# Substitutions in a minibinder against an HTH hxlR-type domain-containing protein

The target was an HTH hxlR-type domain-containing protein from Pseudomonadota.

Target sequence: MEFNSKDCRSNCPINFILETFGDKWTLLVIRDLMFKGKRHYGDFLASEEKISTNILADRLQRLEERGVINKTIDPNNRSKFIYSLTQKGKDLLPVMLEITAWSGRYDSLTNTPKWFLQALKEDKAGLASKILSELDEPSSK

Starting minibinder sequence: HMTLFEMAEEAFEVYKKLDENPKEAVSPEEFMYKIKEYMKENGLTLEDIEKVKEELKKKYDEKDVDDFIKDLIDYLLDN

The two are predicted to dock like this:
Amino acid sequence: MEFNSKDCRSNCPINFILETFGDKWTLLVIRDLMFKGKRHYGDFLASEEKISTNILADRLQRLEERGVINKTIDPNNRSKFIYSLTQKGKDLLPVMLEITAWSGRYDSLTNTPKWFLQALKEDKAGLASKILSELDEPSSK
Amino acid sequence: HMTLFEMAEEAFEVYKKLDENPKEAVSPEEFMYKIKEYMKENGLTLEDIEKVKEELKKKYDEKDVDDFIKDLIDYLLDN
Repeated sequence: MEFNSKDCRSNCPINFILETFGDKWTLLVIRDLMFKGKRHYGDFLASEEKISTNILADRLQRLEERGVINKTIDPNNRSKFIYSLTQKGKDLLPVMLEITAWSGRYDSLTNTPKWFLQALKEDKAGLASKILSELDEPSSK
Repeated sequence: HMTLFEMAEEAFEVYKKLDENPKEAVSPEEFMYKIKEYMKENGLTLEDIEKVKEELKKKYDEKDVDDFIKDLIDYLLDN
């Protein structure tokens, strides 16, 4: 069933994004899936920001329920799910790149690699295409 | 305070639910992570998992327990 603004505090598009991503953790899970190649619960749990087990489980469930990520059973170990972005999730890529660019502009201590920030300035479309093509190859990861 | 057996039994029950409702199943990995941390904190080893395996077989189907314990051991060794 489609999640839409009928189920939200208002039909404002800024509020729509906040209903799913308006906490300290959810966009970091997206970051990990999108930019860091993470696919398992344990990978996300090991993040530098130190998300708790209960919060991580809750956020992964919410993302799946709202169609942002998929999960499948890992064929090598049935105790693990492999998480991946849906097309709806992949459509967040331009948004995440703009957040990164904005943060890099105003935070002199950003840990974003210099080559990445340079690509954002000089060839954002090329960078986005490369990242998206890597996300579109699920069988190679 | 849960024992290793109680933690393993909880994880096993979640693991078995994958057979019933794989799309809606809660991830057993969360529970296996708790087992891993508990074992590290208490100096427990795979010998303790073998004891848990034998206790689980008293209550549950042997093949189901063997499958679960194999995946648990693989999880515990995967680093």

Every structure and binding effect described here was predicted by computation, and none was measured.

Round 1. Methionine in place of Leu18, in the binder's first helix, made the modelled interaction weaker. Leucine had rested against target Phe81, whereas the variant could not be placed on the target with confidence. A branched side chain may have suited that aromatic ring better than a longer, more flexible one. The starting design remained the parent.

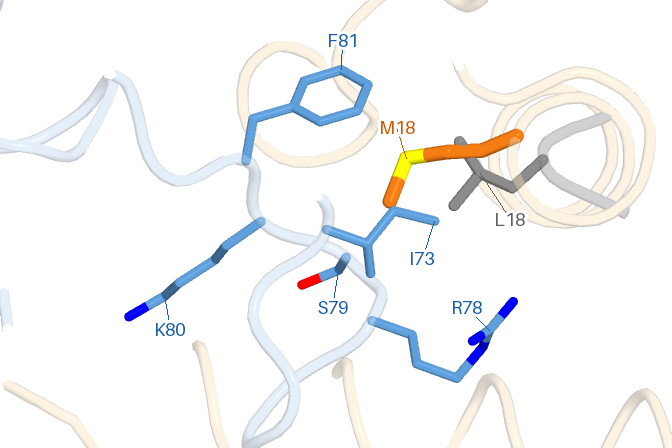
Methionine in place of binder Leu18 near target Ile73 and Phe81, with the old side chain in gray, the new one in orange and target residues in blue. Here and below, any dashes link polar atoms that lie close in one sampled model; only those that persist from model to model count as bonds in the text.

Round 2. With lysine in place of Val26, in the loop after the binder's first helix, computed binding went up. Both side chains only grazed target Phe81, so the contacts did not explain the gain. A charged residue may simply have suited a loop position open to water. This variant became the parent.

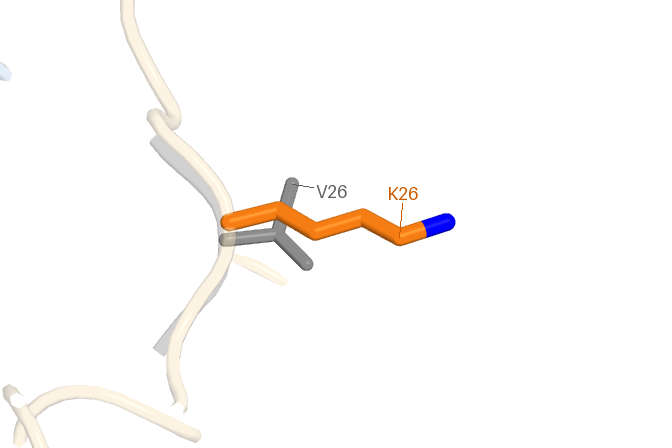
Lysine in place of binder Val26, with no target residue near enough to be drawn.

Round 3. Asparagine in place of Lys23 and valine in place of Ser27, both in the same binder loop, improved the modelled interface. Position 23 stayed at the fringe of target Glu64 and Lys71. Serine had lain against target Phe81, while valine settled against target Tyr41 and Ala57, plausible partners for a small hydrophobic group. Binder Pro28 gained contact with target Phe81, and binder Leu18 lost contact with target Ile73. Although the contacts changed more at position 27, neither substitution was tested alone. Both joined Lys26 in the new parent.

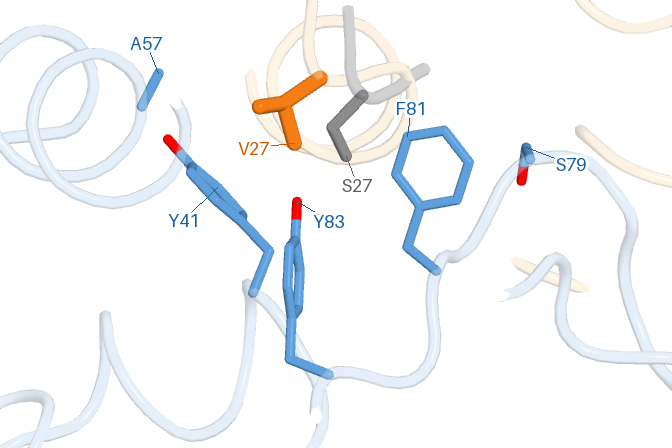
Valine in place of binder Ser27, with target Tyr41, Ala57 and Phe81.

Round 4. Threonine in place of Tyr15 and tyrosine in place of Leu18, in the binder's first helix, sent computed binding sharply down. Tyr15 had hydrogen-bonded to target Arg78 and lain against both it and Ser79, but threonine made no lasting contact. The new Tyr18 touched target Ile73 as well as Phe81. Losing the hold on Arg78 was a plausible cause, though the two effects could not be separated. The parent was kept.

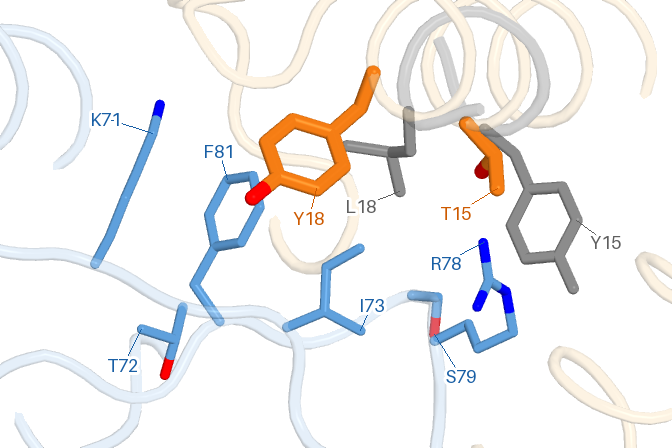
Threonine in place of binder Tyr15 and tyrosine in place of Leu18, with target Ile73, Arg78, Ser79 and Phe81.

Round 5. Asparagine in place of binder Tyr15 was expected to hurt binding. It touched and hydrogen-bonded to target Ser79 but did not reach Arg78. Binder Asp71 meanwhile exchanged its hydrogen bond to the backbone of that arginine for a salt bridge. The new polar contacts apparently did not replace a ring long and broad enough to lie along the arginine, and tyrosine was retained.

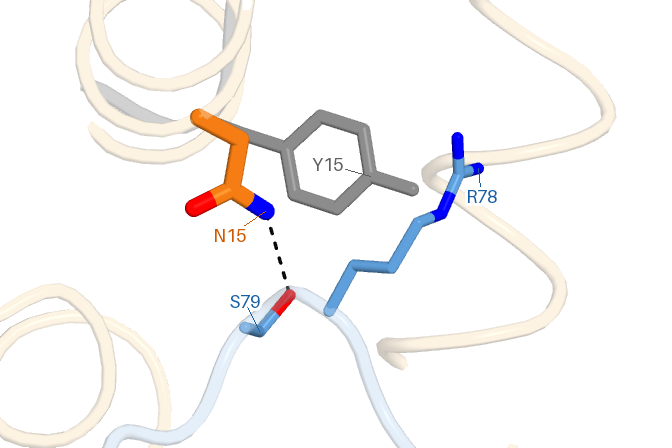
Asparagine in place of binder Tyr15, beside target Arg78 and Ser79.

Round 6. With glutamine in place of Tyr75, in the binder's fourth helix, the modelled interface deteriorated greatly. Tyrosine had leaned on target Lys80, and no reliable arrangement emerged for the variant. An aromatic ring can cover the hydrocarbon stem of a lysine, which the polar amide probably did less well. The substitution was dropped.

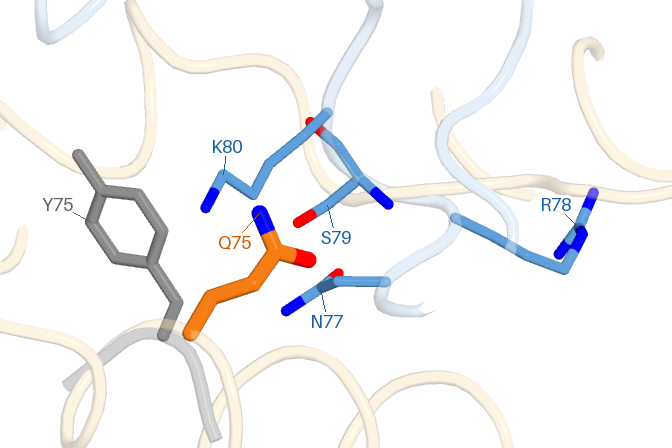
Glutamine in place of binder Tyr75, overlaid on the parent's pose near target Ser79 and Lys80.

Round 7. Leucine in place of Val27, in the binder loop, made the modelled interaction much weaker. Leucine kept valine's contacts with target Tyr41 and Ala57 and also reached Phe81, so touching more of the target brought no benefit. The larger side chain may have crowded a space that valine already filled. Valine stayed.

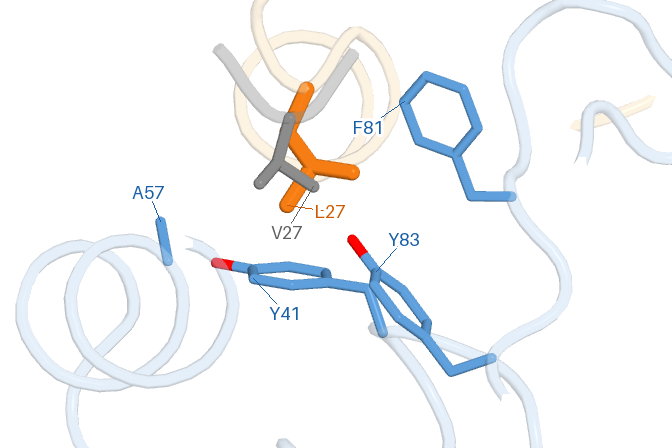
Leucine in place of binder Val27, among target Tyr41, Ala57, Phe81 and Tyr83.

Round 8. Arginine in place of Glu24 in the binder loop, together with lysine in place of Glu29 in the second helix, lowered computed binding steeply. Glu24 had used its backbone to hydrogen-bond to target Lys71. Glu29 had sat against target Tyr41 and Lys80, hydrogen-bonded to the backbone of Gly42 and paired its own backbone with that of Ser79. The variant's placement was uncertain. Lysine could not accept a hydrogen bond as glutamate did, but either charge reversal might have been responsible. Neither was kept.

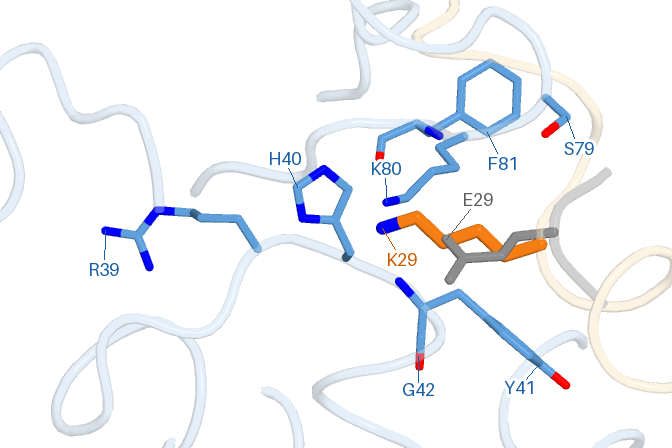
Lysine in place of binder Glu29, overlaid on the parent's pose with target Tyr41, Gly42, Ser79 and Lys80.

Round 9. Glutamine in place of Asp71, in the binder's fourth helix, was expected to hurt binding badly. Aspartate had nestled against target Asn77, bonded to it through the binder backbone, and hydrogen-bonded to the backbone of target Arg78. The glutamine variant gave no dependable complex. Its extra length, its lack of charge or both may have spoiled the close fit to this target loop. The parent was unchanged.

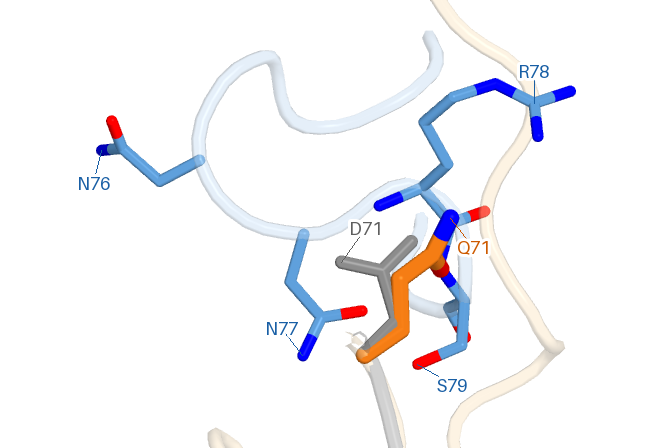
Glutamine in place of binder Asp71, overlaid on the parent's pose beside target Asn77 and Arg78.

Round 10. Tyrosine in place of Glu30, in the binder's second helix, left computed binding about the same. The ring preserved glutamate's contacts with target Tyr41 and Thr53 and extended to Asn54 and Ala57. This suggested that a negative charge was dispensable here and that wider coverage offered no net advantage. The parent kept glutamate.

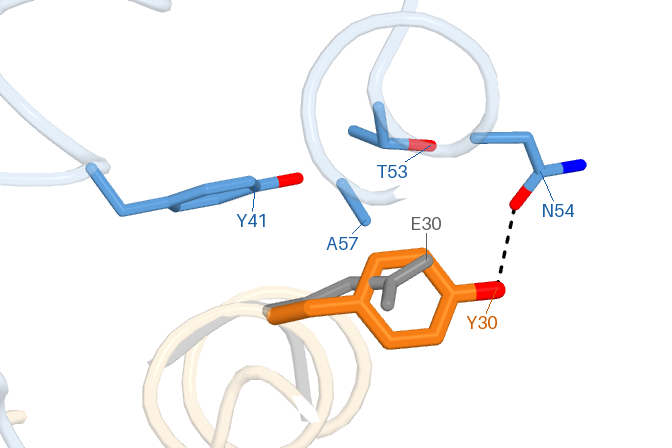
Tyrosine in place of binder Glu30, with target Tyr41, Thr53, Asn54 and Ala57.

Round 11. With asparagine in place of Asp19 in the binder's first helix and alanine in place of Asp71 in its fourth, the modelled interaction became far weaker. Asp19 had formed a salt bridge with target Arg78, and Asp71 had engaged target Asn77 and the Arg78 backbone. The variant could not be positioned reliably. Removing both acidic groups around the arginine was a likely cause, though the share of each was unknown. Both aspartates were retained.

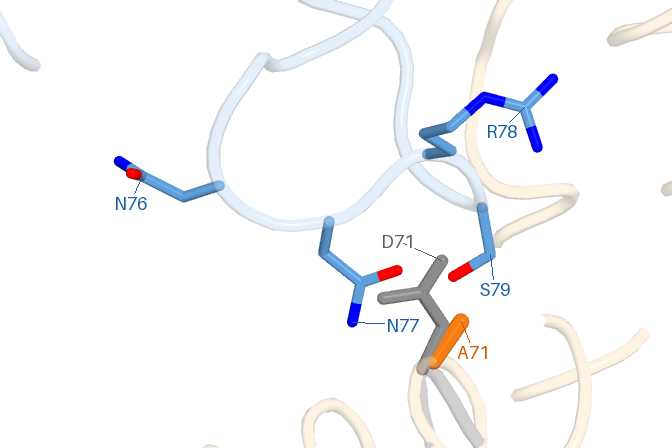
Alanine in place of binder Asp71, overlaid on the parent's pose near target Asn77 and Arg78.

Round 12. Serine in place of Met32 in the binder's second helix and tyrosine in place of Asp78 near its C terminus caused a large deterioration in the modelled interface. Methionine had touched target Ser79, and binder Asp78 had made a salt bridge with target Lys80. No trustworthy placement was obtained for the variant. Serine had less reach and tyrosine lacked the complementary charge, either of which could have mattered. The pair was discarded.

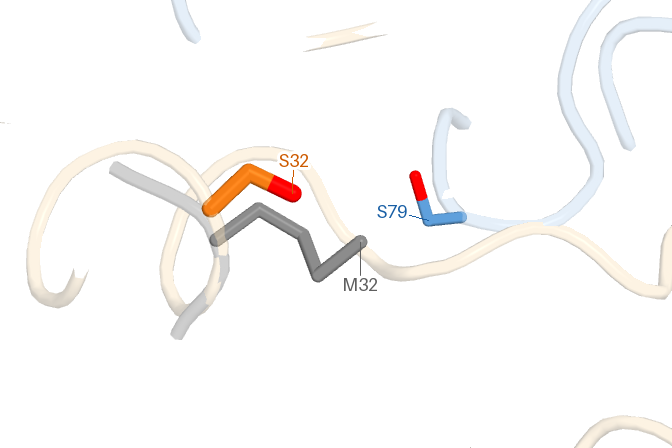
Serine in place of binder Met32, overlaid on the parent's pose next to target Ser79.

Round 13. Threonine in place of binder Glu30 brought computed binding down markedly. It still met target Tyr41 but no longer reached Thr53, and neighbouring binder Glu29 lost its backbone pairing with target Ser79. A short, beta-branched residue, which helices tend to disfavor, may thus have disturbed more than its own contacts. It was not carried forward.

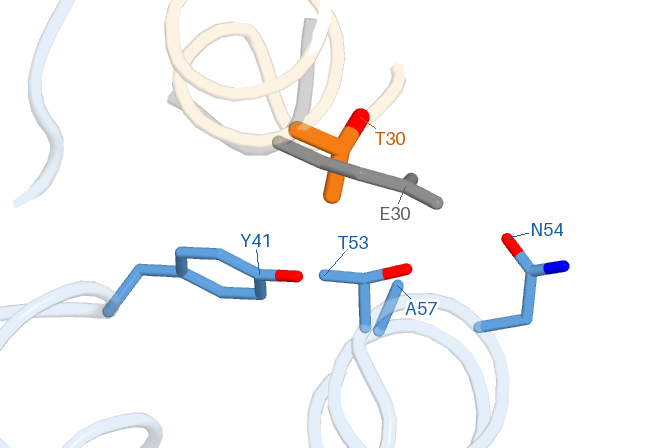
Threonine in place of binder Glu30, with target Tyr41 and Thr53.

Round 14. Glutamate in place of Asn23 and proline in place of Ala25, both in the binder loop, were expected to hurt binding severely. Asn23 had only brushed target Glu64 and Lys71, as Ala25 had target Gln61, so the old contacts explained little, and the variant's position was unresolved. Proline may have distorted the loop, or the new acid may have been repelled by target Glu64. The parent stood.

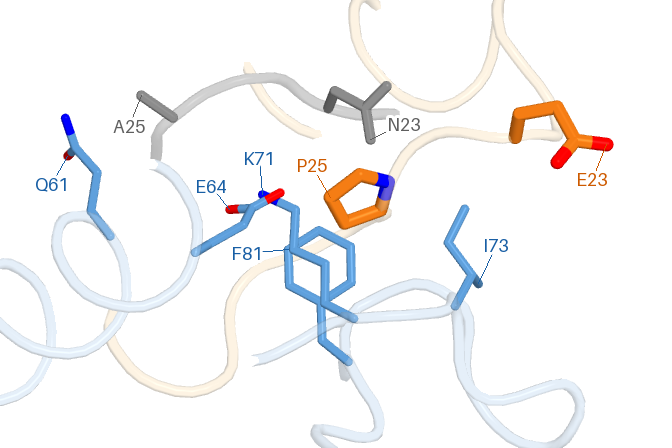
Glutamate in place of binder Asn23 and proline in place of Ala25, overlaid on the parent's pose with target Gln61, Glu64 and Lys71.

Round 15. Valine in place of binder Ala25, combined with aspartate in place of Glu29, greatly weakened the modelled interaction. Alanine had been marginal to the interface, whereas glutamate had linked target Tyr41 and Gly42 with Ser79 and Lys80. The variant had no well-defined placement. Aspartate kept the charge but may have been too short for that span, although an effect of valine on the loop could not be excluded. Neither was adopted.

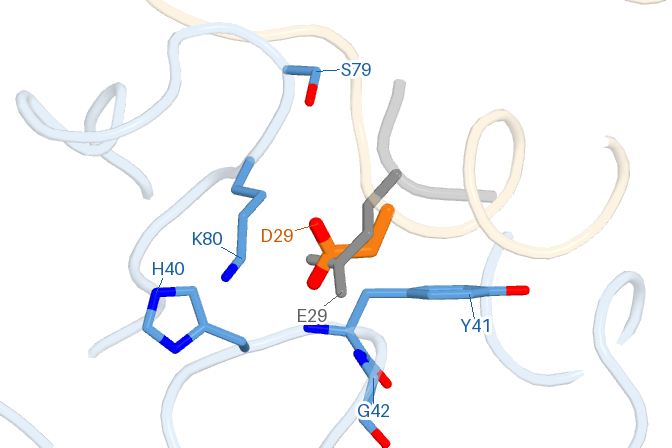
Aspartate in place of binder Glu29, overlaid on the parent's pose among target Tyr41, Gly42, Ser79 and Lys80.

Round 16. With aspartate in place of binder Glu30, computed binding fell a long way. Aspartate touched target Tyr41 and Ala57 and gained a hydrogen bond to that tyrosine, but lost target Thr53. Glutamate and tyrosine had both reached Thr53 while threonine and aspartate had not, suggesting that length mattered more than charge. Glutamate remained.

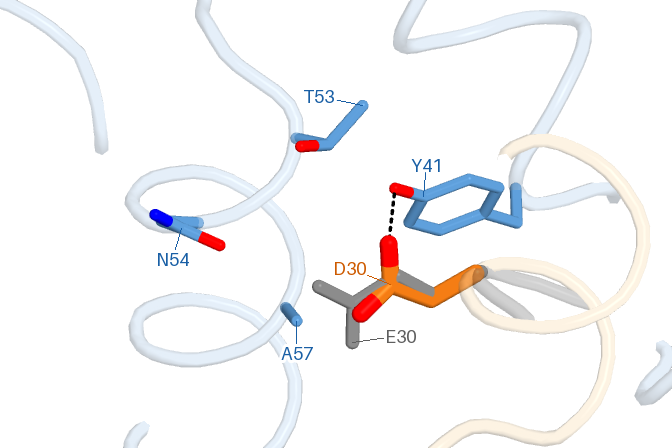
Aspartate in place of binder Glu30, with target Tyr41, Thr53 and Ala57.

Round 17. Alanine in place of Pro28 and tyrosine in place of Glu30, at the start of the binder's second helix, made the modelled interface deteriorate sharply. Proline had fitted against target Ser79 and Phe81, and glutamate against target Tyr41 and Thr53; the variant's contacts could not be assigned with confidence. Because Tyr30 alone had been roughly neutral, the loss pointed to Ala28, by itself or in combination. Proline's ring may have supplied both packing and rigidity. The parent was kept.

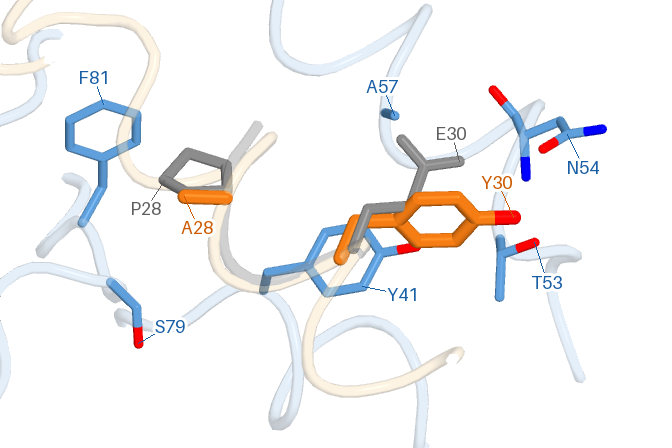
Alanine in place of binder Pro28 and tyrosine in place of Glu30, overlaid on the parent's pose with target Tyr41, Thr53, Ser79 and Phe81.

Round 18. Glutamine in place of binder Met32 lowered computed binding. It maintained the contact with target Ser79 and added a hydrogen bond to it. That bond may not have repaid the cost of taking an amide out of water, a cost that methionine largely avoided. Methionine was retained.

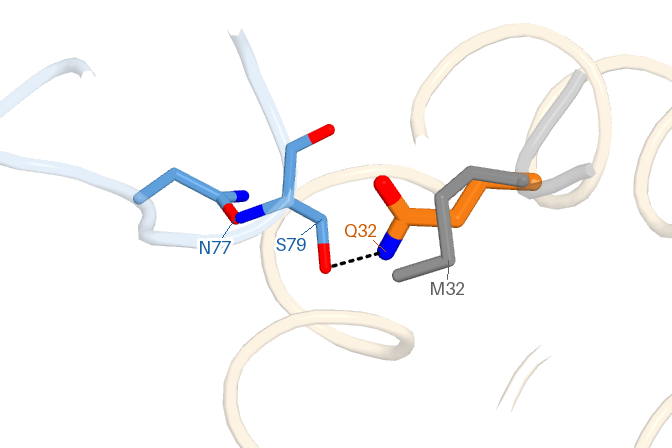
Glutamine in place of binder Met32, near target Asn77 and Ser79.

Round 19. Leucine in place of Glu24, in the binder loop, was expected to hurt binding greatly. Glutamate's hydrogen bond to target Lys71 had come from its backbone, which leucine could in principle also offer, yet the variant found no reliable placement. The contact alone did not explain this; attraction to the lysine or the loop's preference for a polar residue may have contributed. The substitution was not kept.

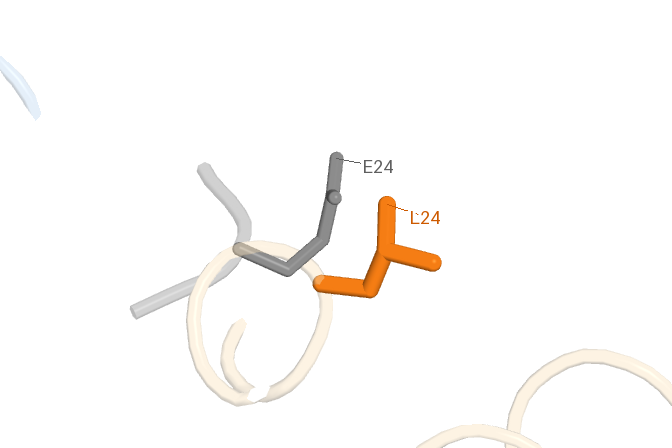
Leucine in place of binder Glu24, with no target residue close enough to be shown.

The best design overall was the parent from round 3, with asparagine in place of Lys23, lysine in place of Val26 and valine in place of Ser27. Its computed binding was far above that of the starting design, and its interface was predicted with moderate confidence.

Final minibinder sequence: HMTLFEMAEEAFEVYKKLDENPNEAKVPEEFMYKIKEYMKENGLTLEDIEKVKEELKKKYDEKDVDDFIKDLIDYLLDN

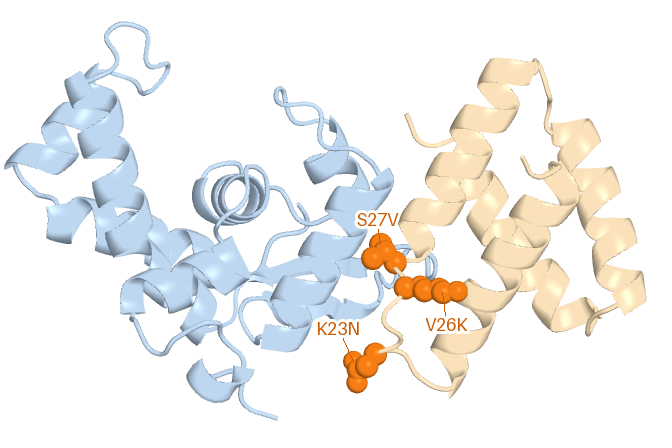
The whole final complex, with the target in pale blue, the binder in pale orange and the side chains that differ from the start as orange spheres.

The predictions favored a binder that surrounded the target loop from Asn77 to Lys80 with acidic and aromatic side chains. Binder Tyr15 and Asp19 held target Arg78, while binder Tyr75 and Asp78 gave target Lys80 a similar pairing of ring and acid. Binder Asp71 engaged target Asn77 and the Arg78 backbone, and binder Met32 covered target Ser79. Single substitutions supported the tyrosines at 15 and 75, the short acid at 71 and the nonpolar chain at 32; the acids at 19 and 78 were changed only alongside other residues.

On the adjoining target surface around Tyr41, Thr53, Ala57 and Phe81, the predictions favored leucine at binder position 18, a compact valine at 27 and a side chain at 30 long enough to reach Thr53. Paired substitutions gave less direct support to proline at 28 and glutamate at 29. In the binder loop, glutamate at 24 and lysine at 26 fared better than the hydrophobic alternatives tested. The predictions argued against enlarging position 27, shortening position 30, removing the acids that faced the target loop, and trading aromatic or nonpolar packing for an amide, even when the trade added a hydrogen bond.